An acidic surface with a small hydrophobic patch poses a chemical problem: a binder must cover the patch without stranding nearby carboxylates away from water or polar partners. The site on this DUF302 domain-containing protein from Thioalkalivibrio was of that kind.

Target sequence: MSRVKHLKTLLLVPLLLLAWSAQAVASEVQTRGGAFYLYLSPAVEFSEVLERLYTEIEAQSWEVLRVQDIDDGLREHYGIDIQNKVIYACRSKYLAEAIKENPNVTLLVPCRIAIYRVDYAGRAAGAGAEGGKIVIGVANPMHEADLLGIEERETIKIVADELRGMLEGVAEFYR

Starting minibinder, 65 residues: MTYSEWKKSGGSAEAIIEYYKENYKDGSLALNYEDPDKLSESEIILLYVSLRRHYPSADEYFRKH

A model of the two together, with the target as the first chain:
């Protein structure tokens, strides 16, 4: 009787671990609504995803200019408990080429790559919330250029492809 | 070695800040902090990644500290 109960418990534990290990950590990179999005399992630590994102940006020879801790400011001033940060990144040669051809490109720079947590309903969430996803998002510069009527797009397409590549690099790391 | 792994092995944010203060050269990083003692964790992680990418001796220093 007790041996059978322990055997059932032992079988349940391996089955649960197998089911857990089968969960996808990273989504495909999605192109929708004028942006690129990557979704990661809430089981991954936010600071480790942030570090990987920095690494992928710099692997493309882009520079990270700063990180803005939007969440820290909201917590300090309003007591709002979320995770939400913006990374400002630049590749100065693309900036120089694109602005020279059309100065309205200035409205699109620097590139802003957001990393934040959402809950199951897609609303803003913090580290203490149960089970949201980590999201990395960046506006698609080709879509932004279209909205602004910028026709000189050769360099902007390279920028868009490299931004998507950064998200794909993060996704590959977690596959 | 990731930042998380390095911290678990005994690394400290202060070591990263001290390396930056001792080794930063004008124009060698895009980062330029006026008050590195007030950096957030996100900024410290960025500094860790940037220093290791751009300064040849950073890995040896962090291994010791």

All structures and outcomes here were computed, and none was checked by experiment.

At the start, the binder's third helix laid Ile45, Leu46 and Val49 against target Tyr54, between polar contacts to target Asp69 and Glu58. Its first helix reached target Glu48 and Glu51. Each variant was made by mutating the reference, the best binder so far, and was judged against it.

Ser40→Arg replaced a loop serine that hydrogen-bonded to target Asp69. The calculation favored it, and it became the reference. Arginine lay against Asp69, while binder Ser42 lost a hydrogen bond to target Lys85 and Glu43 eased away from target Val67. Positive charge probably suited this acidic edge.

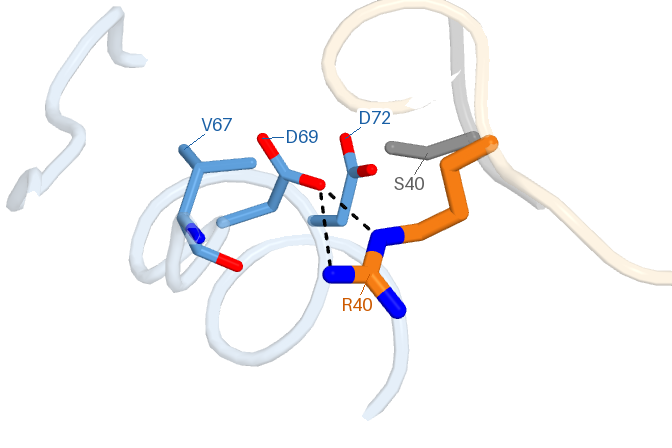
Ser40→Arg, with the old side chain gray, the new one orange, and target Val67, Asp69 and Asp72 blue. These views use one predicted model apiece and draw its polar contacts as dashes; some don't hold up in repeat predictions, and the text doesn't count them.

Ser4→Asn and Glu43→Lys changed a first-helix serine hydrogen-bonded to target Glu48 and a third-helix glutamate grazing target Val67. The pair was predicted to be severely damaging. No reliable binding arrangement emerged, so adding positive charge was no general recipe for this surface.

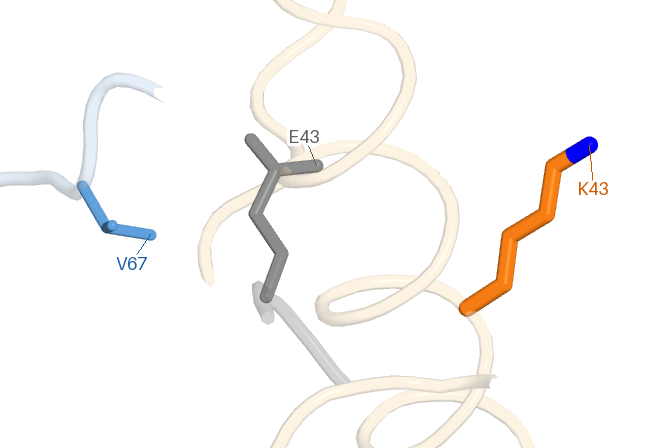
Glu43→Lys, overlaid on the reference pose beside target Val67.

Ser4→Asn was next paired with Arg53→Ala, whose third-helix arginine had rested on target Glu58 and hydrogen-bonded to its backbone. The calculation disfavored this variant. Asn4 bonded to target Ser47 instead of Glu48, and Ala53 still touched Glu58 but lost the backbone bond. A new bond from binder His54 to Glu58 apparently did not compensate.

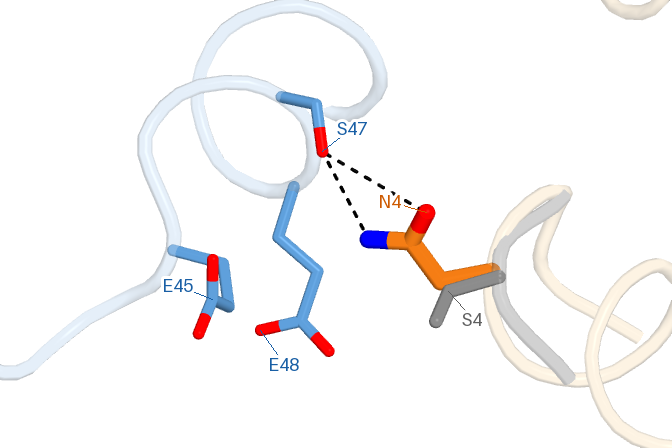
Ser4→Asn near target Glu45, Ser47 and Glu48.

Glu43→Met and Val49→Thr altered the glutamate beside target Val67 and a valine seated against target Glu51, Tyr54 and Thr55. Together they were strongly disfavored by the calculation. Methionine settled on Val67, but threonine lost Glu51, and binder Ala30 left target Glu63. A hydroxyl in a nonpolar contact may have been costly, though neither mutation was tested alone.

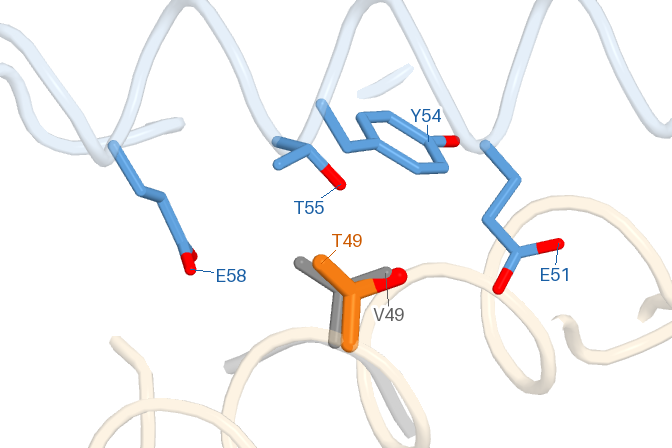
Val49→Thr among target Glu51, Tyr54, Thr55 and Glu58.

Ser4→Tyr changed the partner of target Glu48, and Ser42→Gly removed a third-helix side chain that sat against target Val67 and Lys85 and hydrogen-bonded to Asp69. The predicted damage was large, and the binder could not be placed with confidence. Glycine may have sacrificed both that bond and helix stability, with the tyrosine's share unknown.

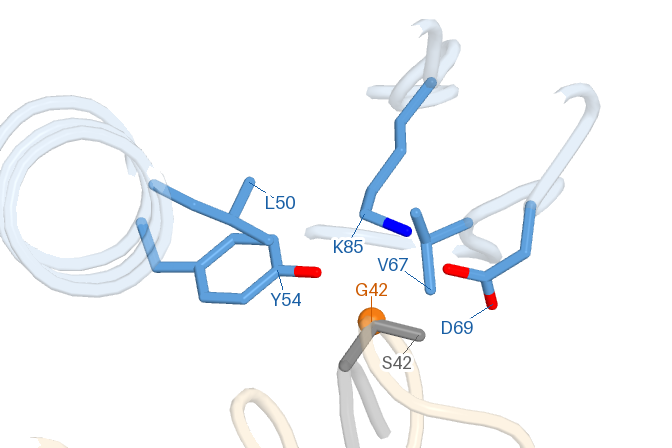
Ser42→Gly with target Tyr54, Val67, Asp69 and Lys85.

Val49→Leu, alone, lengthened the side chain touching target Glu51, Tyr54 and Thr55. The calculation strongly disfavored it. Leucine lost Thr55, and neighboring Ser50 lost its hydrogen bond to target Glu58, although binder Lys8 gained a salt bridge to target Glu48. The position seemed to demand valine's compact shape as well as hydrophobicity.

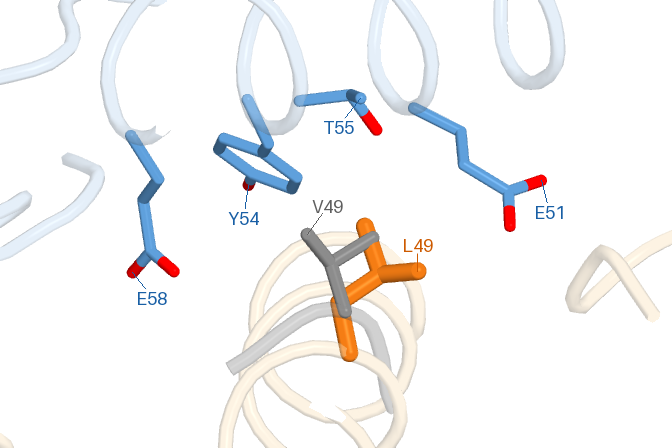
Val49→Leu beside target Glu51, Tyr54, Thr55 and Glu58.

Ser4→Leu, Ala30→Pro and Ser50→Tyr replaced two serines bonded to target Glu48 and Glu58, and a loop alanine resting on target Glu63. This combination was predicted to be damaging. All three new residues made only glancing contacts. Losing both serine hydrogen bonds was a plausible cause, despite a new one from binder His54 to Glu58.

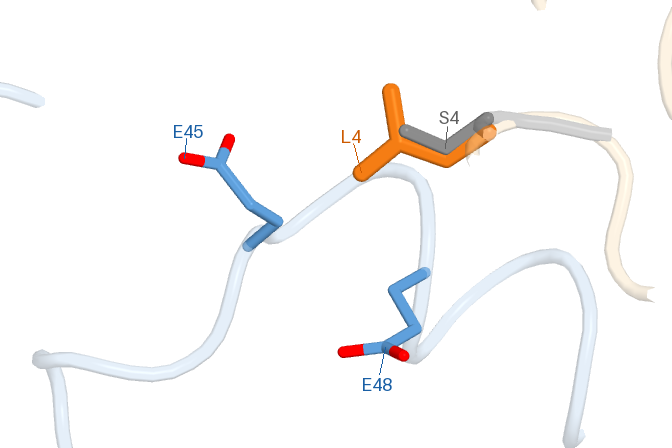
Ser4→Leu near target Glu45 and Glu48.

Ala30→Glu and Val49→Gly changed the alanine on target Glu63 and the valine on the target helix. They were heavily disfavored by the calculation. Neither new residue held a lasting contact, and binder Arg53 exchanged its backbone bond for a salt bridge to target Glu58 and a hydrogen bond to target Thr55. Lost nonpolar packing and repulsion from Glu63 could both have contributed.

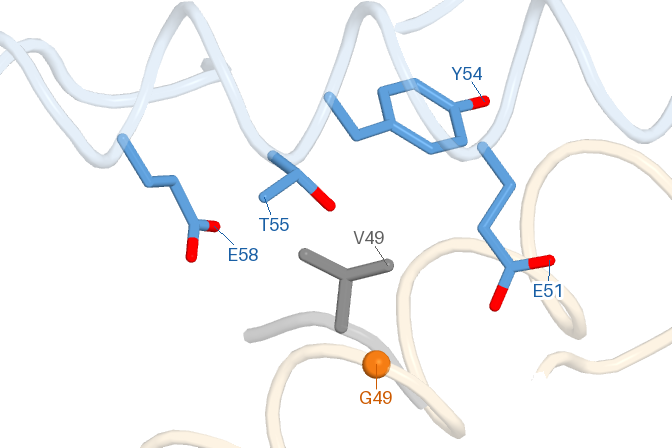
Val49→Gly with target Glu51, Tyr54, Thr55 and Glu58.

Ser42→Lys replaced the serine lying among target Val67, Asp69 and Lys85, whose backbone also bonded to target Tyr54. This single mutation was predicted to be highly damaging, leaving no dependable pose. Lysine was probably too long for the space, and would have brought its charge close to Lys85.

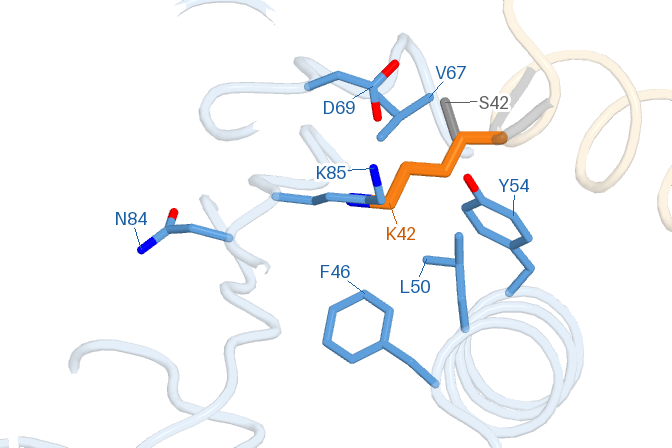
Ser42→Lys, overlaid on the reference pose among target Tyr54, Val67, Asp69 and Lys85.

Ala30→Pro and Arg40→Ser altered the loop residues touching target Glu63 and Asp69. The calculation disfavored the pair. Proline kept the Glu63 contact, and the original hydrogen bonds from Ser40 to Asp69 and Ser42 to target Lys85 returned. As in the first comparison, those bonds appeared to be worth less than the arginine.

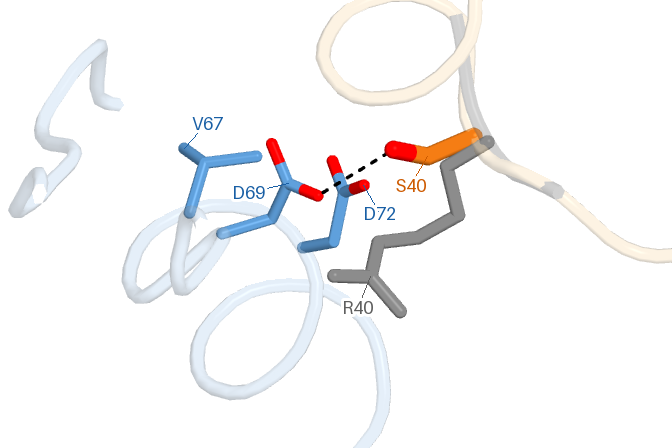
Arg40→Ser near target Val67, Asp69 and Asp72.

Tyr3→His changed a first-helix residue bonded through its backbone to target Glu51, and Arg40→Gln changed the arginine on target Asp69. The variant was predicted to be damaging. The backbone bond survived, but glutamine only brushed target Asp69 and Asp72, suggesting that the missing charge mattered.

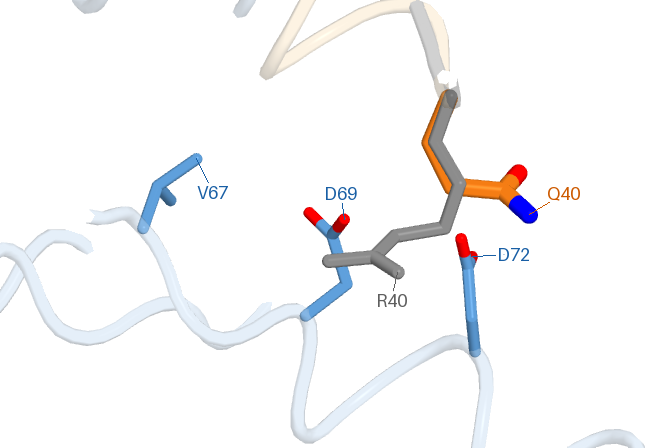
Arg40→Gln near target Val67, Asp69 and Asp72.

Glu43→Asp, Ile45→Gln and Leu46→Tyr reworked the third helix, where glutamate grazed target Val67, isoleucine covered target Glu51 and Tyr54, and leucine covered target Tyr54 and Val64. The set was disfavored by the calculation. Gln45 hydrogen-bonded to target Ser47, and Tyr46 to target Glu58 and the Val64 backbone. Binder Leu31 and Tyr33 gained contacts, but Ser4 and Ala30 lost theirs. The extra hydrogen bonds may not have repaid the cost of burying polar groups.

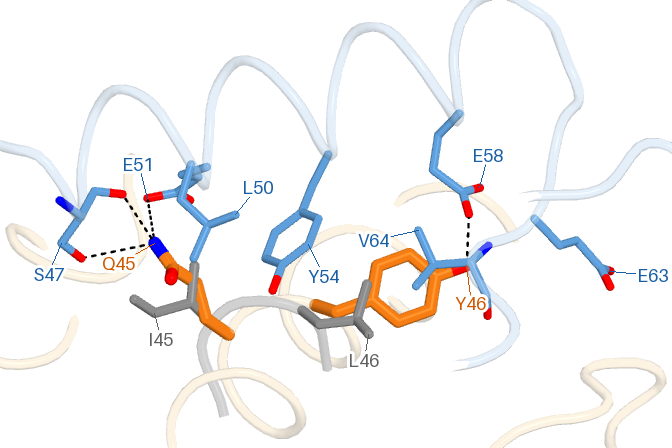
Leu46→Tyr and Ile45→Gln with target Ser47, Glu51, Tyr54, Glu58 and Val64.

Leu31→Val and Asn32→His lay in a loop, where leucine skimmed target Val64 and Leu65 and asparagine had no regular partner. They were predicted to be advantageous, and both joined Arg40 in the reference. The contacts were essentially unchanged and did not explain the gain.

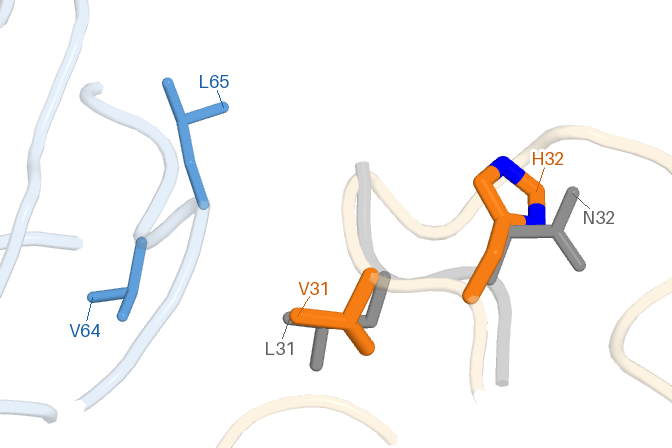
Leu31→Val and Asn32→His beside target Val64 and Leu65.

Tyr3→Phe, Glu43→Arg and Arg53→Lys changed residues that met target Glu51, Val67 and Glu58, respectively. The calculation strongly disfavored them and gave no trustworthy complex. This was the second such result with a cation at position 43, although losing Arg53 might also have mattered.

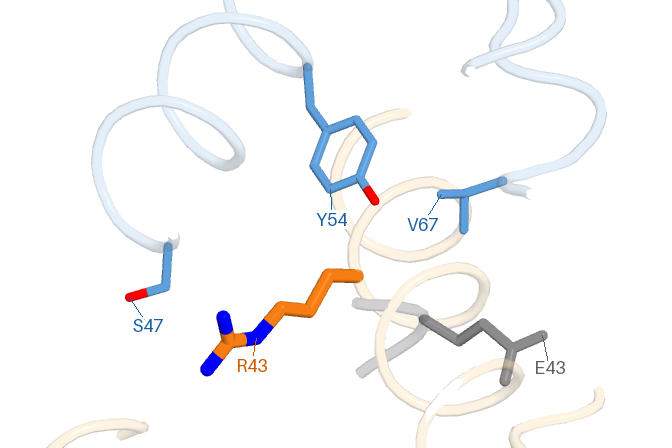
Glu43→Arg, overlaid on the reference pose with target Ser47, Tyr54 and Val67.

Met1→Phe, Ile45→Met and Leu46→Gly altered the terminal residue grazing target Glu51 and two side chains covering target Tyr54. Severe damage was predicted. Met45 reached further, to target Ser47 and Leu50, but Gly46 scarcely met Tyr54 and Phe1 made no lasting contact. Binder Arg40 also lost a salt bridge to target Asp72. Removing leucine probably hollowed out the hydrophobic center.

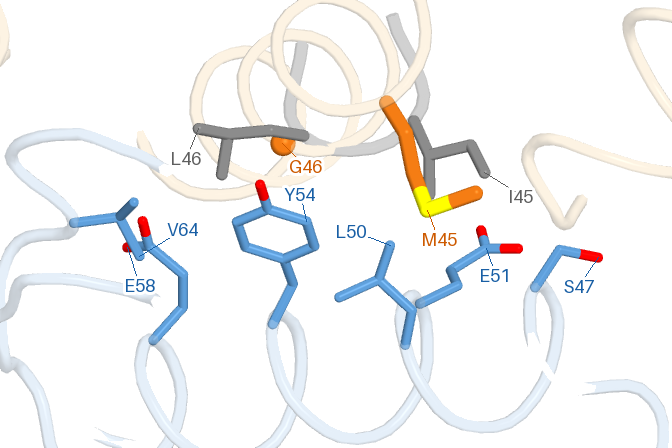
Ile45→Met and Leu46→Gly with target Ser47, Leu50, Glu51, Tyr54 and Val64.

Thr2→Ser, Trp6→Tyr and Lys7→Leu changed a threonine lightly touching target Glu51 and two first-helix residues without consistent target contacts. The calculation favored this variant, making it the reference. No new contact appeared, and binder Ser4 sat less closely against target Glu48, so the contacts left the benefit unexplained.

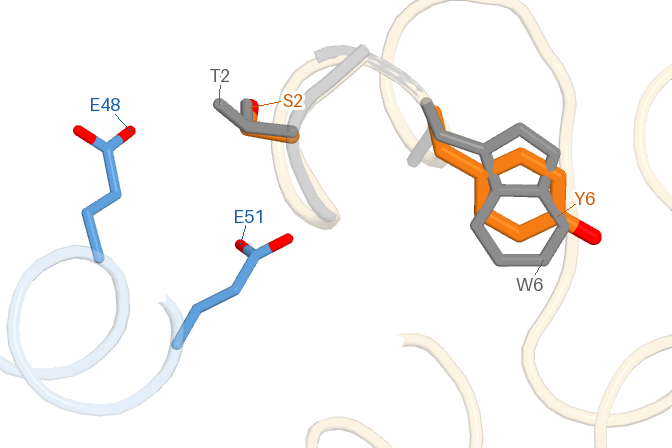
Thr2→Ser and Trp6→Tyr near target Glu48 and Glu51.

Arg40→Thr and Ile45→Lys replaced the arginine, now salt-bridged to target Asp69, and the isoleucine on target Glu51 and Tyr54. They were predicted to be very damaging, and the binder's placement became uncertain. Removing a charge from the rim while burying one at the center was a likely explanation.

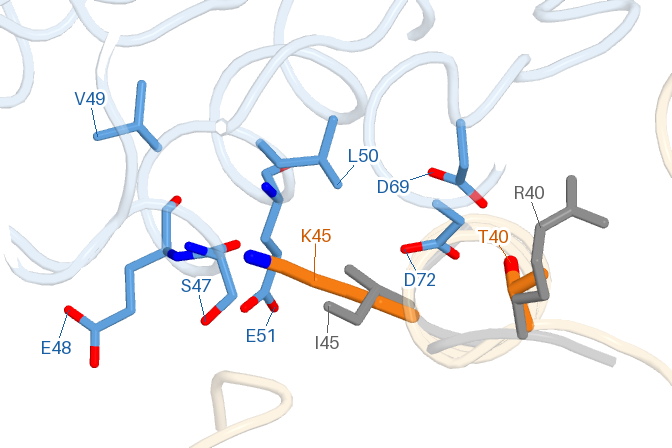
Ile45→Lys and Arg40→Thr, overlaid on the reference pose with target Leu50, Glu51, Asp69 and Asp72.

Arg40→Tyr changed only the salt-bridge partner of target Asp69. It was disfavored by the calculation. Tyrosine spread over target Asp69, Asp72 and Glu76, hydrogen-bonding to the last, but binder Glu43 now sat near the like charge of Asp69, and Val49 lost target Thr55. Broader contact apparently could not replace the positive charge.

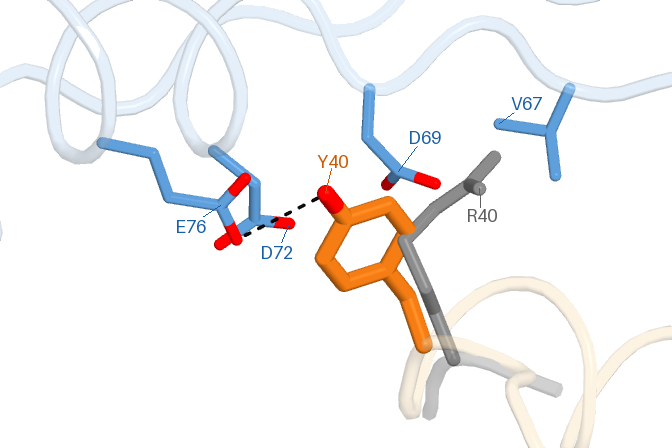
Arg40→Tyr with target Val67, Asp69, Asp72 and Glu76.

The best design therefore carried Thr2→Ser, Trp6→Tyr, Lys7→Leu, Leu31→Val, Asn32→His and Ser40→Arg. The calculation strongly favored it over the start and modelled its interface with confidence.

Final sequence: MSYSEYLKSGGSAEAIIEYYKENYKDGSLAVHYEDPDKLRESEIILLYVSLRRHYPSADEYFRKH

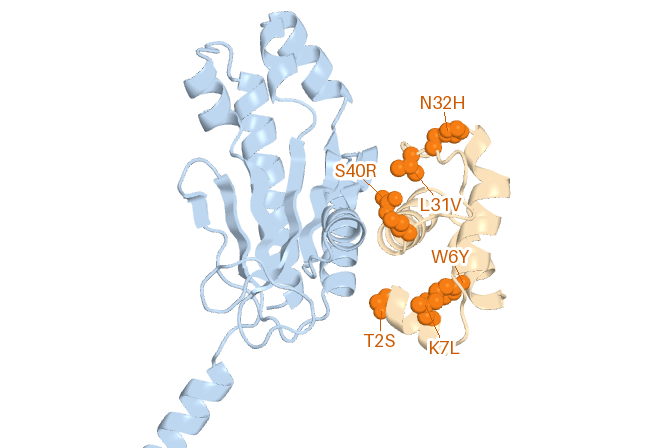
The final complex, with the target pale blue, the binder pale orange and the side chains that differ from the start as orange spheres.

For this target, the predictions favored a binder helix with closely fitted aliphatic side chains: Ile45, Leu46 and Val49 around target Tyr54, with position 49 sensitive even to one extra carbon. Beside them, they favored a small serine at 42 and an arginine at 40, both addressing target Asp69. The preferred designs also kept hydrogen bonds from Ser50 and Arg53 to target Glu58, from Ser4 to target Glu48, and from the Tyr3 backbone to target Glu51, while Ala30 and Val31 finally rested on target Glu63 and Leu65.

The clearest things to avoid, by prediction, were lysine at binder position 42, leucine at 49 and a neutral residue at 40. Evidence from combined mutations also argued against glycine or polar groups in the hydrophobic center, and against cations at 43. Despite the site's acidity, added positive charge was favored only at the rim, where it could meet a carboxylate and leave the central packing intact.